# Fitting an antibody Fv to a small secreted Fusarium protein

The site on this small secreted protein from Fusarium posed a mixed chemical problem. Aromatic and aliphatic side chains lay among charges, amides and glycine-containing loops, so a binder had to cover greasy surface without stranding polar groups.

Target sequence: MHYTTILSTILSLAVATSANAAALNPRATRKANEFVSDNCAQGTASYEHNSGFINDVTMDDTSNSVYFAAGPWFYYDGKTENGGSCTGNLLGSWANDNDHPCVNLNQRGGDSRRIRCVRWNNGI

Starting Fv: VH: EVQLQQSGPELVKPGASVKMSCKASGYTFTDYDIHWVKQKPGQGLEWIGYINPGNGNTKYNEKFKGKATLTSDKSSSTAYMELSSLTSEDSAVYYCARGSDEAYWGQGTLVTVSA VL: DIVMTQSPATLSVTPGDRVSLSCRASQSILDVLHWYRQKSHESPRLLIKYASTLLSGIPSRFSGSGSGSDFTLSINSVEPEDVGVYYCQNIAGDPTTFGSGTKLEIK

Backbone model:
């Protein structure tokens, strides 16, 4: 919790922005924004993926965390291939946890398998 | 109330094509993908693919590439599937479904391929 | 493709029985699994999402459990309206895949 104080401040700003987006378009803007830091630290953003239309996003090799919105998002250890979906093993999911929007790509509570691709749930 | 209303049954000859429709109502059409699922008589379910009506993007099960073509029309809130080069293996009920945490399914379109 | 294996293929029960339906994935899908019921001449209906979360309007006698590769749908007291074919669905893989189904019928 202490380490999420900065994330809580960032989350507060993101919540205000998300409220404006929700008023204009009920298909919430999906986010899977990449950061060089391992905790989505302000000033370490590297690649932005913000759209109501993104599905599969390969994580750049230099990224160490990802900031999610408008899930659910699933993570895999294999990159997209041939312009298709994420490959490899399913490592976990992010289910609209606005209190914990930042996910470390290299470790999650003892799981050290690197997330190499994230996929927005498109399923029935 | 969310509803997906599918077109009526089709009786078609081998080698022909068929185009069926799935009209959505009760929600914002462009906010959700439309999936298509095949069910042969007395058998299980097989995912064909989806279309994102917001931007027209599609994704196909590799088994159905070249067989199925998915399109949509925002102005009529309608998704379409065309099946080409029909054979008896294509005889099935075809469902459309809206993907979400509360999945909604159409009533199905029966396609019968008969010489 | 991730193969979903359901057992038994058919389950004949008496109303009031407690039943369990099995679904096994060929690789771990965590909890990214849905359960559907299809009644005769109807489209599938989503009952349980993400292995254990009941959809609104689904009776509390239904429950789901499991994680990884082994999943169970349970009905703690079967009613005549519960007859149909139950399918599990993997939504973690590409393509999404369904099990072969378990037919639940009343004796």
């Amino acid at each position: 919790m202490h380490y999420t104080t900065i994330l809580s401040t960032i989350l507060s700003l993101a919540v205000a922005t998300s409220a404006n987006a929700a008023a204009l378009n009920p298909r919430a803007t999906r986010k899977a924004n990449e950061f060089v830091s391992d905790n989505c630290a302000q000033g370490t953003a590297s690649y932005e993926h913000n759209s109501g239309f993104i599905n599969d996003v390969t994580m750049d090799d230099t990224s160490n965390s990802v900031y999610f919105a408008a899930g659910p998002w699933f993570y895999y250890d294999g990159k997209t291939e041939n312009g298709g979906s994420c490959t490899g093993n399913l490592l976990g999911s992010w289910a609209n946890d606005n209190d914990h929007p930042c996910v470390n790509l290299n470790q999650r509570g003892g799981d050290s398998r690197r997330i190499r691709c994230v996929r927005w749930n498109n399923g029935i | 109330e969310v509803q997906l209303q599918q077109s009526g049954p089709e009786l078609v000859k081998p080698g022909a094509s068929v185009k069926m429709s799935c009209k959505a109502s009760g929600y914002t059409f462009t906010d959700y993908d439309i999936h298509w699922v095949k069910q042969k008589p007395g058998q299980g379910l097989e995912w064909i693919g989806y279309i994102n009506p917001g931007n027209g993007n599609t994704k196909y099960n590799e088994k159905f590439k070249g067989k199925a073509t998915l399109t949509s029309d925002k102005s009529s809130s309608t998704a379409y599937m065309e099946l080409s080069s029909l054979t008896s293996e294509d005889s099935a009920v075809y469902y459309c479904a809206r993907g979400s945490d509360e999945a909604y399914w159409g009533q199905g379109t029966l396609v019968t391929v008969s010489a | 493709d991730i193969v979903m294996t359901q057992s038994p293929a058919t389950l004949s029960v008496t109303p009031g029985d407690r039943v369990s339906l099995s679904c096994r994935a060929s690789q771990s899908i965590l909890d990214v699994l849905h359960w559907y019921r299809q009644k005769s001449h109807e489209s599938p209906r989503l009952l349980i999402k993400y292995a254990s979360t009941l959809l609104s309007g689904i009776p509390s006698r239904f429950s789901g459990s499991g994680s990884g590769s082994d999943f169970t749908l349970s009905i703690n007291s079967v009613e005549p309206e519960d007859v149909g074919v139950y399918y599990c669905q993997n939504i973690a893989g590409d393509p999404t895949t369904f099990g072969s189904g378990t037919k639940l019928e009343i004796k």

Every structure and every effect on binding was computed, not measured. Numbering is sequential along each chain. Binder residues are marked heavy or light, and all others belong to the target. The baseline is the best design up to each step.

## Step 1

Light Ile91 to Asn and light Gly93 to Gln were examined in CDR-L3. Predicted binding was enhanced, and both entered the baseline.

Light Asn91 kept the backbone hydrogen bond to Arg119 and added a bond to Asn121, which an isoleucine side chain cannot make. Light Gln93 traded glycine's bond to Arg119 for contact with Tyr76 and a bond to the Gly88 backbone. Light Asp94 gained a salt bridge to Arg119, although it also neared Asp56. Amides probably suited this polar patch.

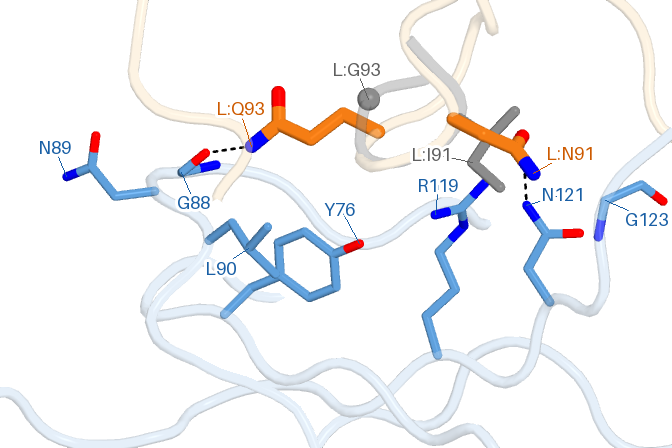
Light Ile91 to Asn and Gly93 to Gln, with old side chains gray, new ones orange, and target residues including Tyr76, Arg119 and Asn121 blue. Only one of the repeated predictions is pictured each time, with dashes for its possible hydrogen bonds; the description keeps to bonds found in a majority of the models.

## Step 2

Against the baseline, light Ile29 to Ala and light Ala92 to Val were predicted to leave a poorer binder. Neither was kept.

In CDR-L1, light residue 29 lost its faint contact with Leu90. Light Val92 leaned on Leu90 and retained alanine's backbone bond to Tyr76, but not that to Arg119. Light Gln93 also released Gly88, so added hydrophobic contact apparently did not repay the lost hydrogen bonds.

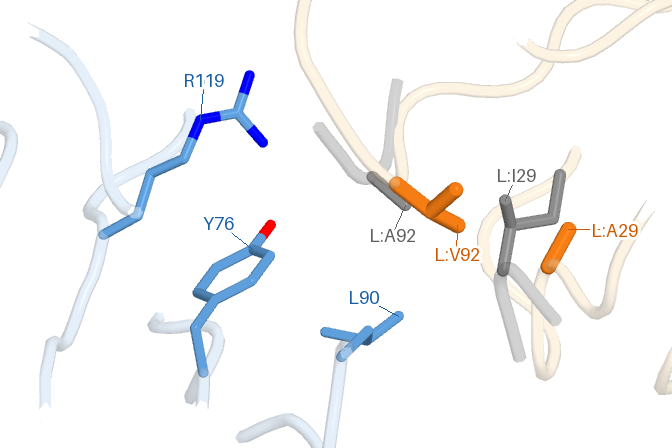
Light Ala92 to Val and Ile29 to Ala, with target Tyr76, Leu90 and Arg119.

## Step 3

Heavy Asp31 to Glu and heavy Ala97 to Thr rendered the Fv less potent in predicted binding, and were dropped.

The longer heavy Glu31 in CDR-H1 rested against Pro26 and Arg27, which aspartate had only grazed. Heavy Thr97 in CDR-H3 reached Ile124, where alanine had lacked stable contact. Hydrogen bonds from heavy Tyr32 to Leu24 and light Tyr36 to Ile124 disappeared while light Asn91 gained others, leaving no clear explanation.

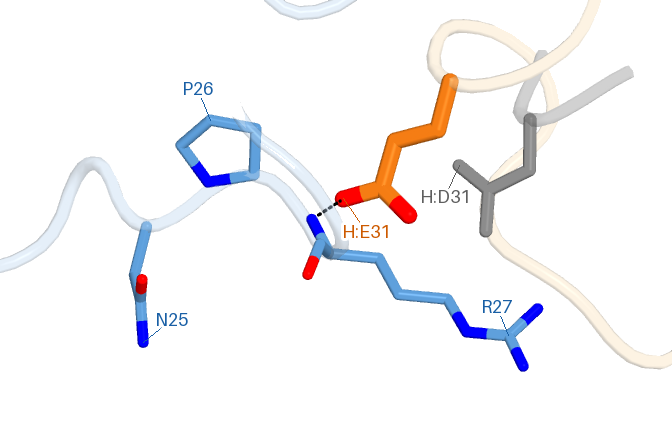
Heavy Asp31 to Glu, with target Asn25, Pro26 and Arg27.

## Step 4

What heavy Gly99 to His and heavy Ala103 to Phe did to computed binding was weaken it greatly. The baseline stood.

Both small CDR-H3 residues had skimmed the target's final residues, including Ile124. The variant could not be placed reliably, so its contacts were unknown. There may have been too little room for one or both rings.

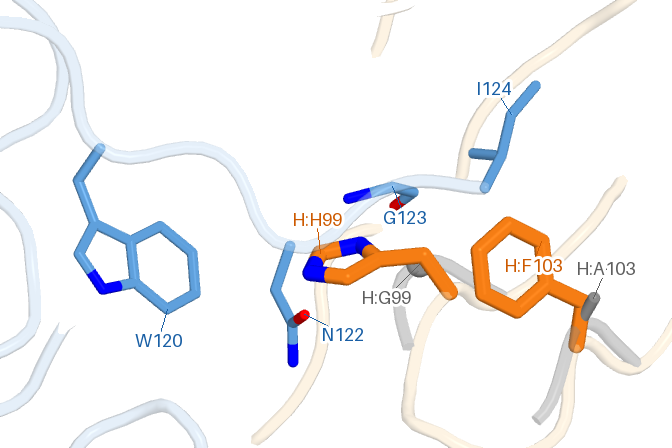
Heavy Gly99 to His and Ala103 to Phe, laid onto the earlier pose with target Asn122, Gly123 and Ile124.

## Step 5

Bearing light Leu30 to Asp and light Asp94 to Glu, the Fv was predicted to bind less strongly. Both were discarded.

Light Asp30 retained leucine's contact with Leu90 but not Gly92. In a shifted pose, light Glu94 still bonded to Ser85 and remained near the like-charged Asp56, but lacked the Arg119 salt bridge. That loss, or the new charge against a leucine, could have been responsible.

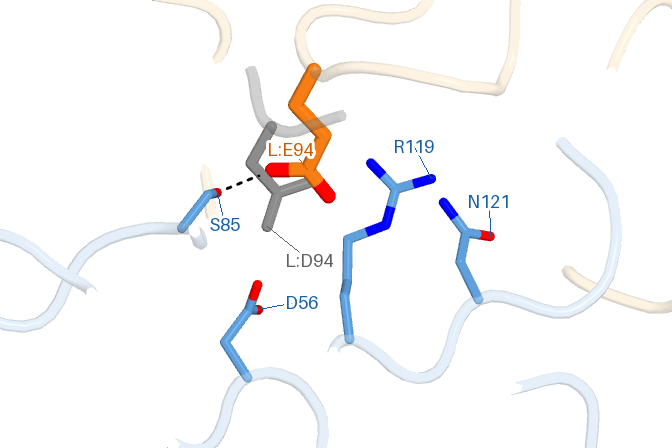
Light Asp94 to Glu, with target Asp56, Ser85 and Arg119.

## Step 6

Heavy Gly54 to Trp and light Thr53 to His were examined. Predicted binding was essentially unaffected, and the baseline stayed.

In CDR-H2, heavy Trp54 lay against Phe53, which glycine had scarcely reached. Light residue 53 in CDR-L2 had no lasting contact in either form. Heavy Tyr32 lost its bond to Leu24, perhaps offsetting the aromatic contact.

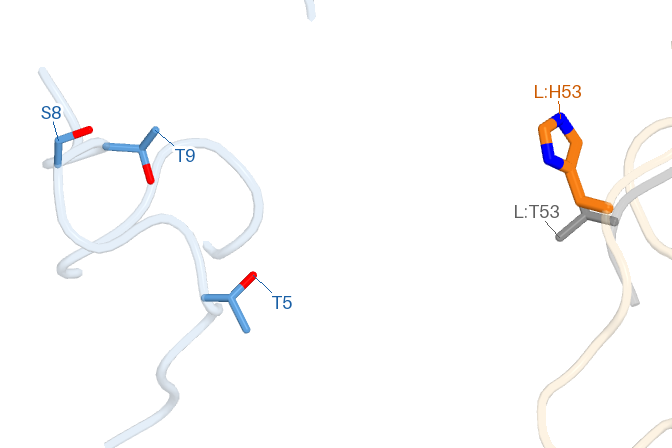
Light Thr53 to His, with target Thr5, Ser8 and Thr9.

## Step 7

Against the baseline, heavy Ala103 to Leu and light Ser28 to Ile were predicted to leave binding about unchanged. Neither was adopted.

Heavy Leu103 firmed up a marginal contact with Ile124, while light residue 28 in CDR-L1 stayed out of the interface. The pose moved, joining the backbones of heavy Ser100 and Asn122 but breaking bonds to Leu24 and Ile124. These changes may have cancelled.

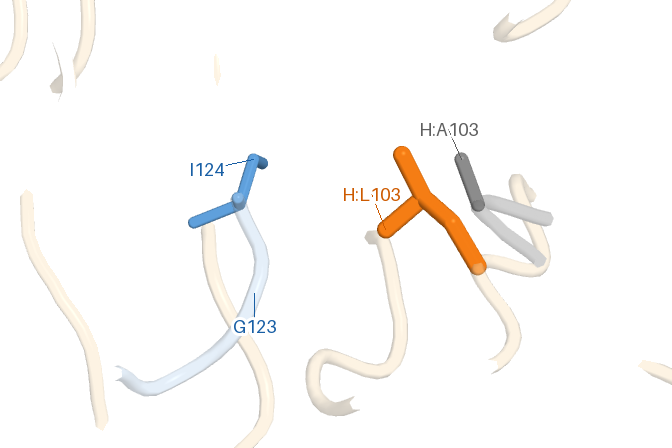
Heavy Ala103 to Leu, with target Gly123 and Ile124.

## Step 8

Heavy His35 to Ser and heavy Ala97 to Thr rendered the Fv more potent in predicted binding, and both were carried forward.

In CDR-H1, histidine had simply rested against Ile124. Heavy Ser35 also hydrogen-bonded to its backbone, and heavy Thr97 added packing. The Fv resettled, bonding heavy Ser100 to Asn122 and light Gln89 to Gly123, while heavy Tyr32 and light Tyr36 lost their bonds. Since the same threonine had featured in step 3's poorer variant, the smaller serine plausibly helped the target's tail settle.

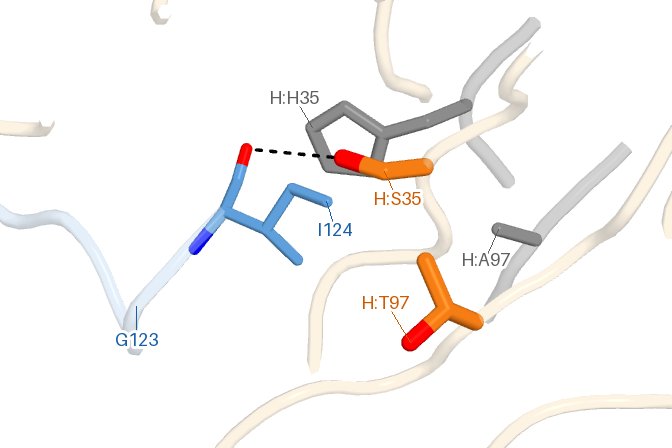
Heavy His35 to Ser and Ala97 to Thr, with target Gly123 and Ile124.

## Step 9

What light Asn91 to Leu and light Gln93 to Arg did to modelled binding was weaken it sharply. Both amides stayed.

Light Asn91 had bonded to Arg119 and Asn121, and light Gln93 to the Gly88 backbone. No dependable structure emerged for the variant. Leucine's side chain cannot hydrogen-bond, and arginine may have been repelled by Arg119.

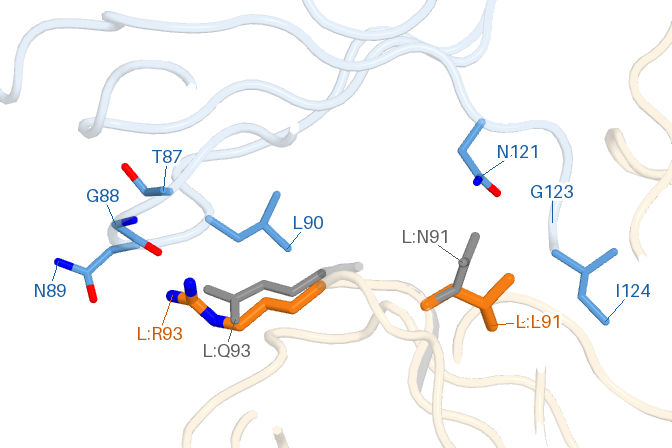
Light Asn91 to Leu and Gln93 to Arg, laid onto the earlier pose with target Gly88, Asn121 and Gly123.

## Step 10

Bearing heavy Ser35 to His and heavy Gly54 to Lys, the Fv was expected to bind far less strongly, and was set aside.

Heavy His35 touched Ile124 without serine's hydrogen bond, and heavy Lys54 made fuller contact with Phe53. The altered pose separated heavy Trp105 from Ile124, light Tyr50 from Phe74 and light Gln89 from Gly123. This fitted a preference for serine beside the tail, though lysine may have contributed.

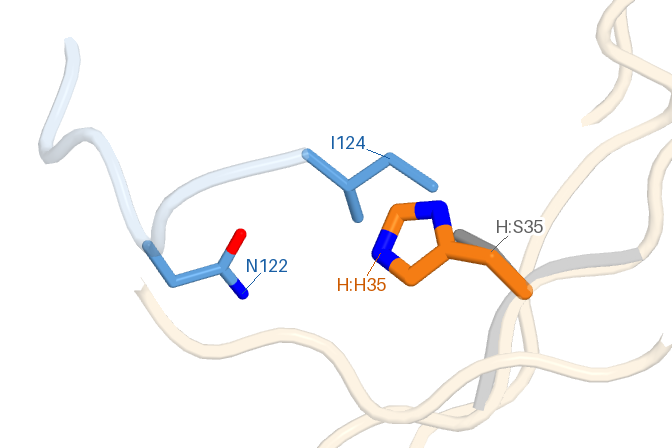
Heavy Ser35 to His, with target Asn122 and Ile124.

## Step 11

Heavy Tyr32 to Asn and light Tyr50 to Phe were examined. Predicted binding was greatly diminished, and the baseline held.

Heavy residue 32 in CDR-H1 exchanged glancing contacts with Pro26, Arg30 and Asn122 for one with Arg27. Light Phe50 in CDR-L2 still met Phe74, but the pose changed, breaking light Gln89's bond to Gly123 and light Asn91's backbone bond to Arg119. The substituted residues' own contacts did not explain so large a drop.

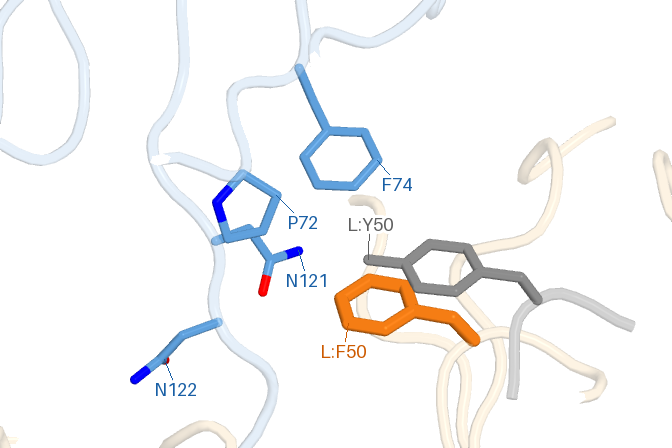
Light Tyr50 to Phe, with target Pro72, Phe74 and Asn121.

## Step 12

Against the baseline, heavy Thr30 to Val and light Gln89 to Asp were predicted to leave a far poorer binder. Neither was retained.

Heavy residue 30 in CDR-H1, previously unengaged, gained a backbone bond to Arg27. In CDR-L3, light Asp89 lost glutamine's bond to Gly123 and merely brushed Ile124. As the Fv shifted, light Asn91 lost its backbone bond to Arg119. A shorter, charged side chain probably made a poor partner for the tail's backbone.

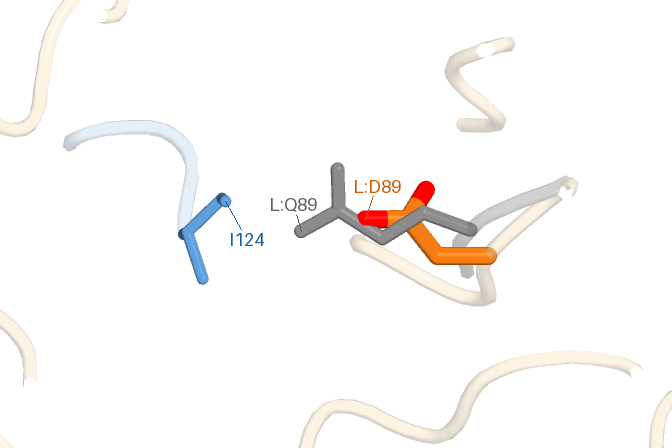
Light Gln89 to Asp, with target Ile124.

## Step 13

Heavy Thr97 to Tyr and light Val32 to Met rendered the Fv much less potent in computed binding, and were rejected.

Heavy Thr97 had fitted against Ile124, and light Val32 in CDR-L1 against Phe74. The variant's placement was too uncertain to assign contacts. Either larger side chain could have crowded a snug spot.

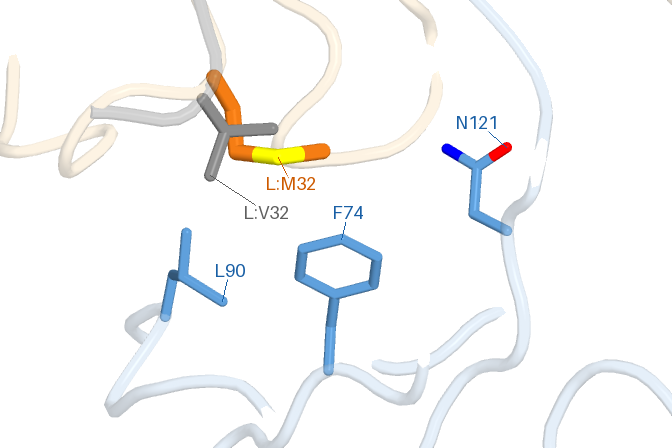
Light Val32 to Met, with target Phe74, Leu90 and Asn121.

## Step 14

What heavy Tyr32 to Asn and heavy Gly54 to Asn did to predicted binding was strengthen it. Both joined the baseline.

Contacts remained faint: heavy Asn32 exchanged Pro26 for Trp120, and heavy Asn54 added Gly52 to Phe53. Heavy Gly99 gained a backbone bond to Asn122, so the benefit may have been indirect. Because heavy Asn32 was tolerated here, the missing hydroxyl of light Tyr50 became the likelier cause of step 11's loss.

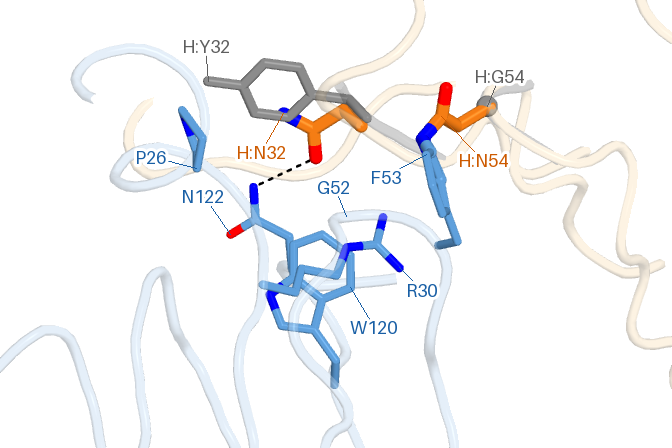
Heavy Tyr32 to Asn and Gly54 to Asn, with target Arg30, Phe53, Trp120 and Asn122.

## Step 15

Bearing heavy Asn32 to Tyr and light Gln93 to Asn, the Fv was predicted to bind far less strongly. Neither substitution was kept.

Both positions touched the target only lightly, before and after. However, the pose moved, costing heavy Asp33 its salt bridge to Arg30 and its bond to Asn55, and heavy Tyr50 its packing against Asn55. The restored ring may have disturbed its neighbor, although the shortened amide could also have mattered.

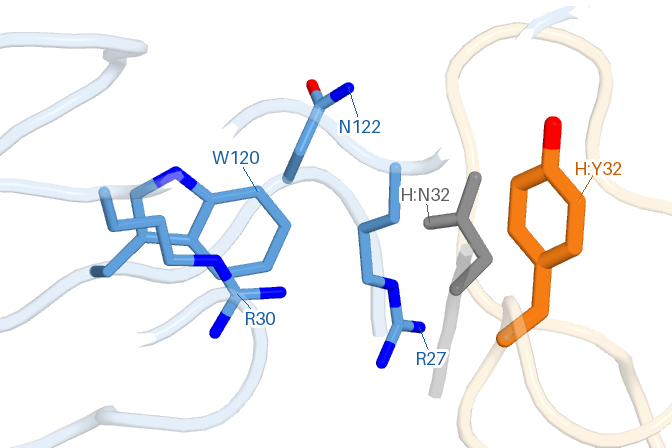
Heavy Asn32 to Tyr, with target Arg27, Arg30, Trp120 and Asn122.

## The resulting design

The best design came from step 14 and was predicted to bind far better than the start, with a confidently modelled interface. It carried light Asn91 and Gln93, and heavy Asn32, Ser35, Asn54 and Thr97.

Final Fv: VH: EVQLQQSGPELVKPGASVKMSCKASGYTFTDNDISWVKQKPGQGLEWIGYINPNNGNTKYNEKFKGKATLTSDKSSSTAYMELSSLTSEDSAVYYCTRGSDEAYWGQGTLVTVSA VL: DIVMTQSPATLSVTPGDRVSLSCRASQSILDVLHWYRQKSHESPRLLIKYASTLLSGIPSRFSGSGSGSDFTLSINSVEPEDVGVYYCQNNAQDPTTFGSGTKLEIK

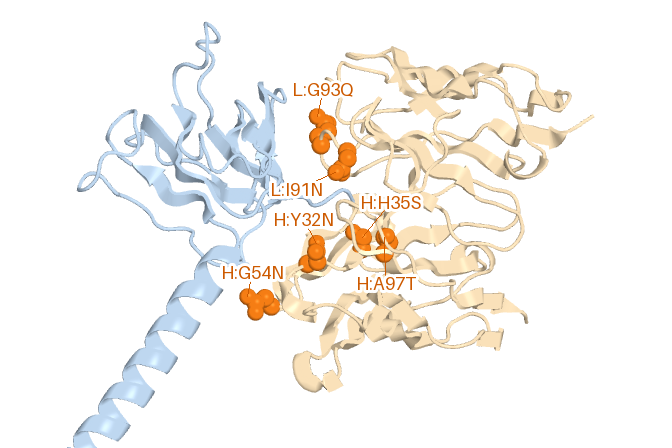
The whole final complex, with the target pale blue, the binder pale orange and side chains that differ from the start as orange spheres.

## What this target wants

The predictions favored compact side chains around Ile124, with heavy Ser35 and Thr97 alongside the framework's heavy Trp105. They also favored neutral hydrogen-bonding partners along Arg119 to Gly123: the amides of light Gln89 and Asn91, and the backbone of heavy Gly99 and Ser100.

Around that core, heavy Asp33 paired with Arg30, heavy Lys59 with Asp56, and light Asp94 with Arg119. Polar heavy Tyr50 and Asn52 bonded to target Asn55. Light Leu30, Val32 and Tyr50 covered the target's hydrophobic Leu90 and Phe74.

Substitutions came in pairs, so individual preferences remained inferences. The predictions disfavored variants with rings at heavy 35, 97 or 99, acids at light 30 or 89, replacements for the amides at light 91 and 93, or no hydroxyl at light 50. Extra hydrophobic contact alone brought no predicted gain, whereas every improvement came with new hydrogen bonds to the target's final residues.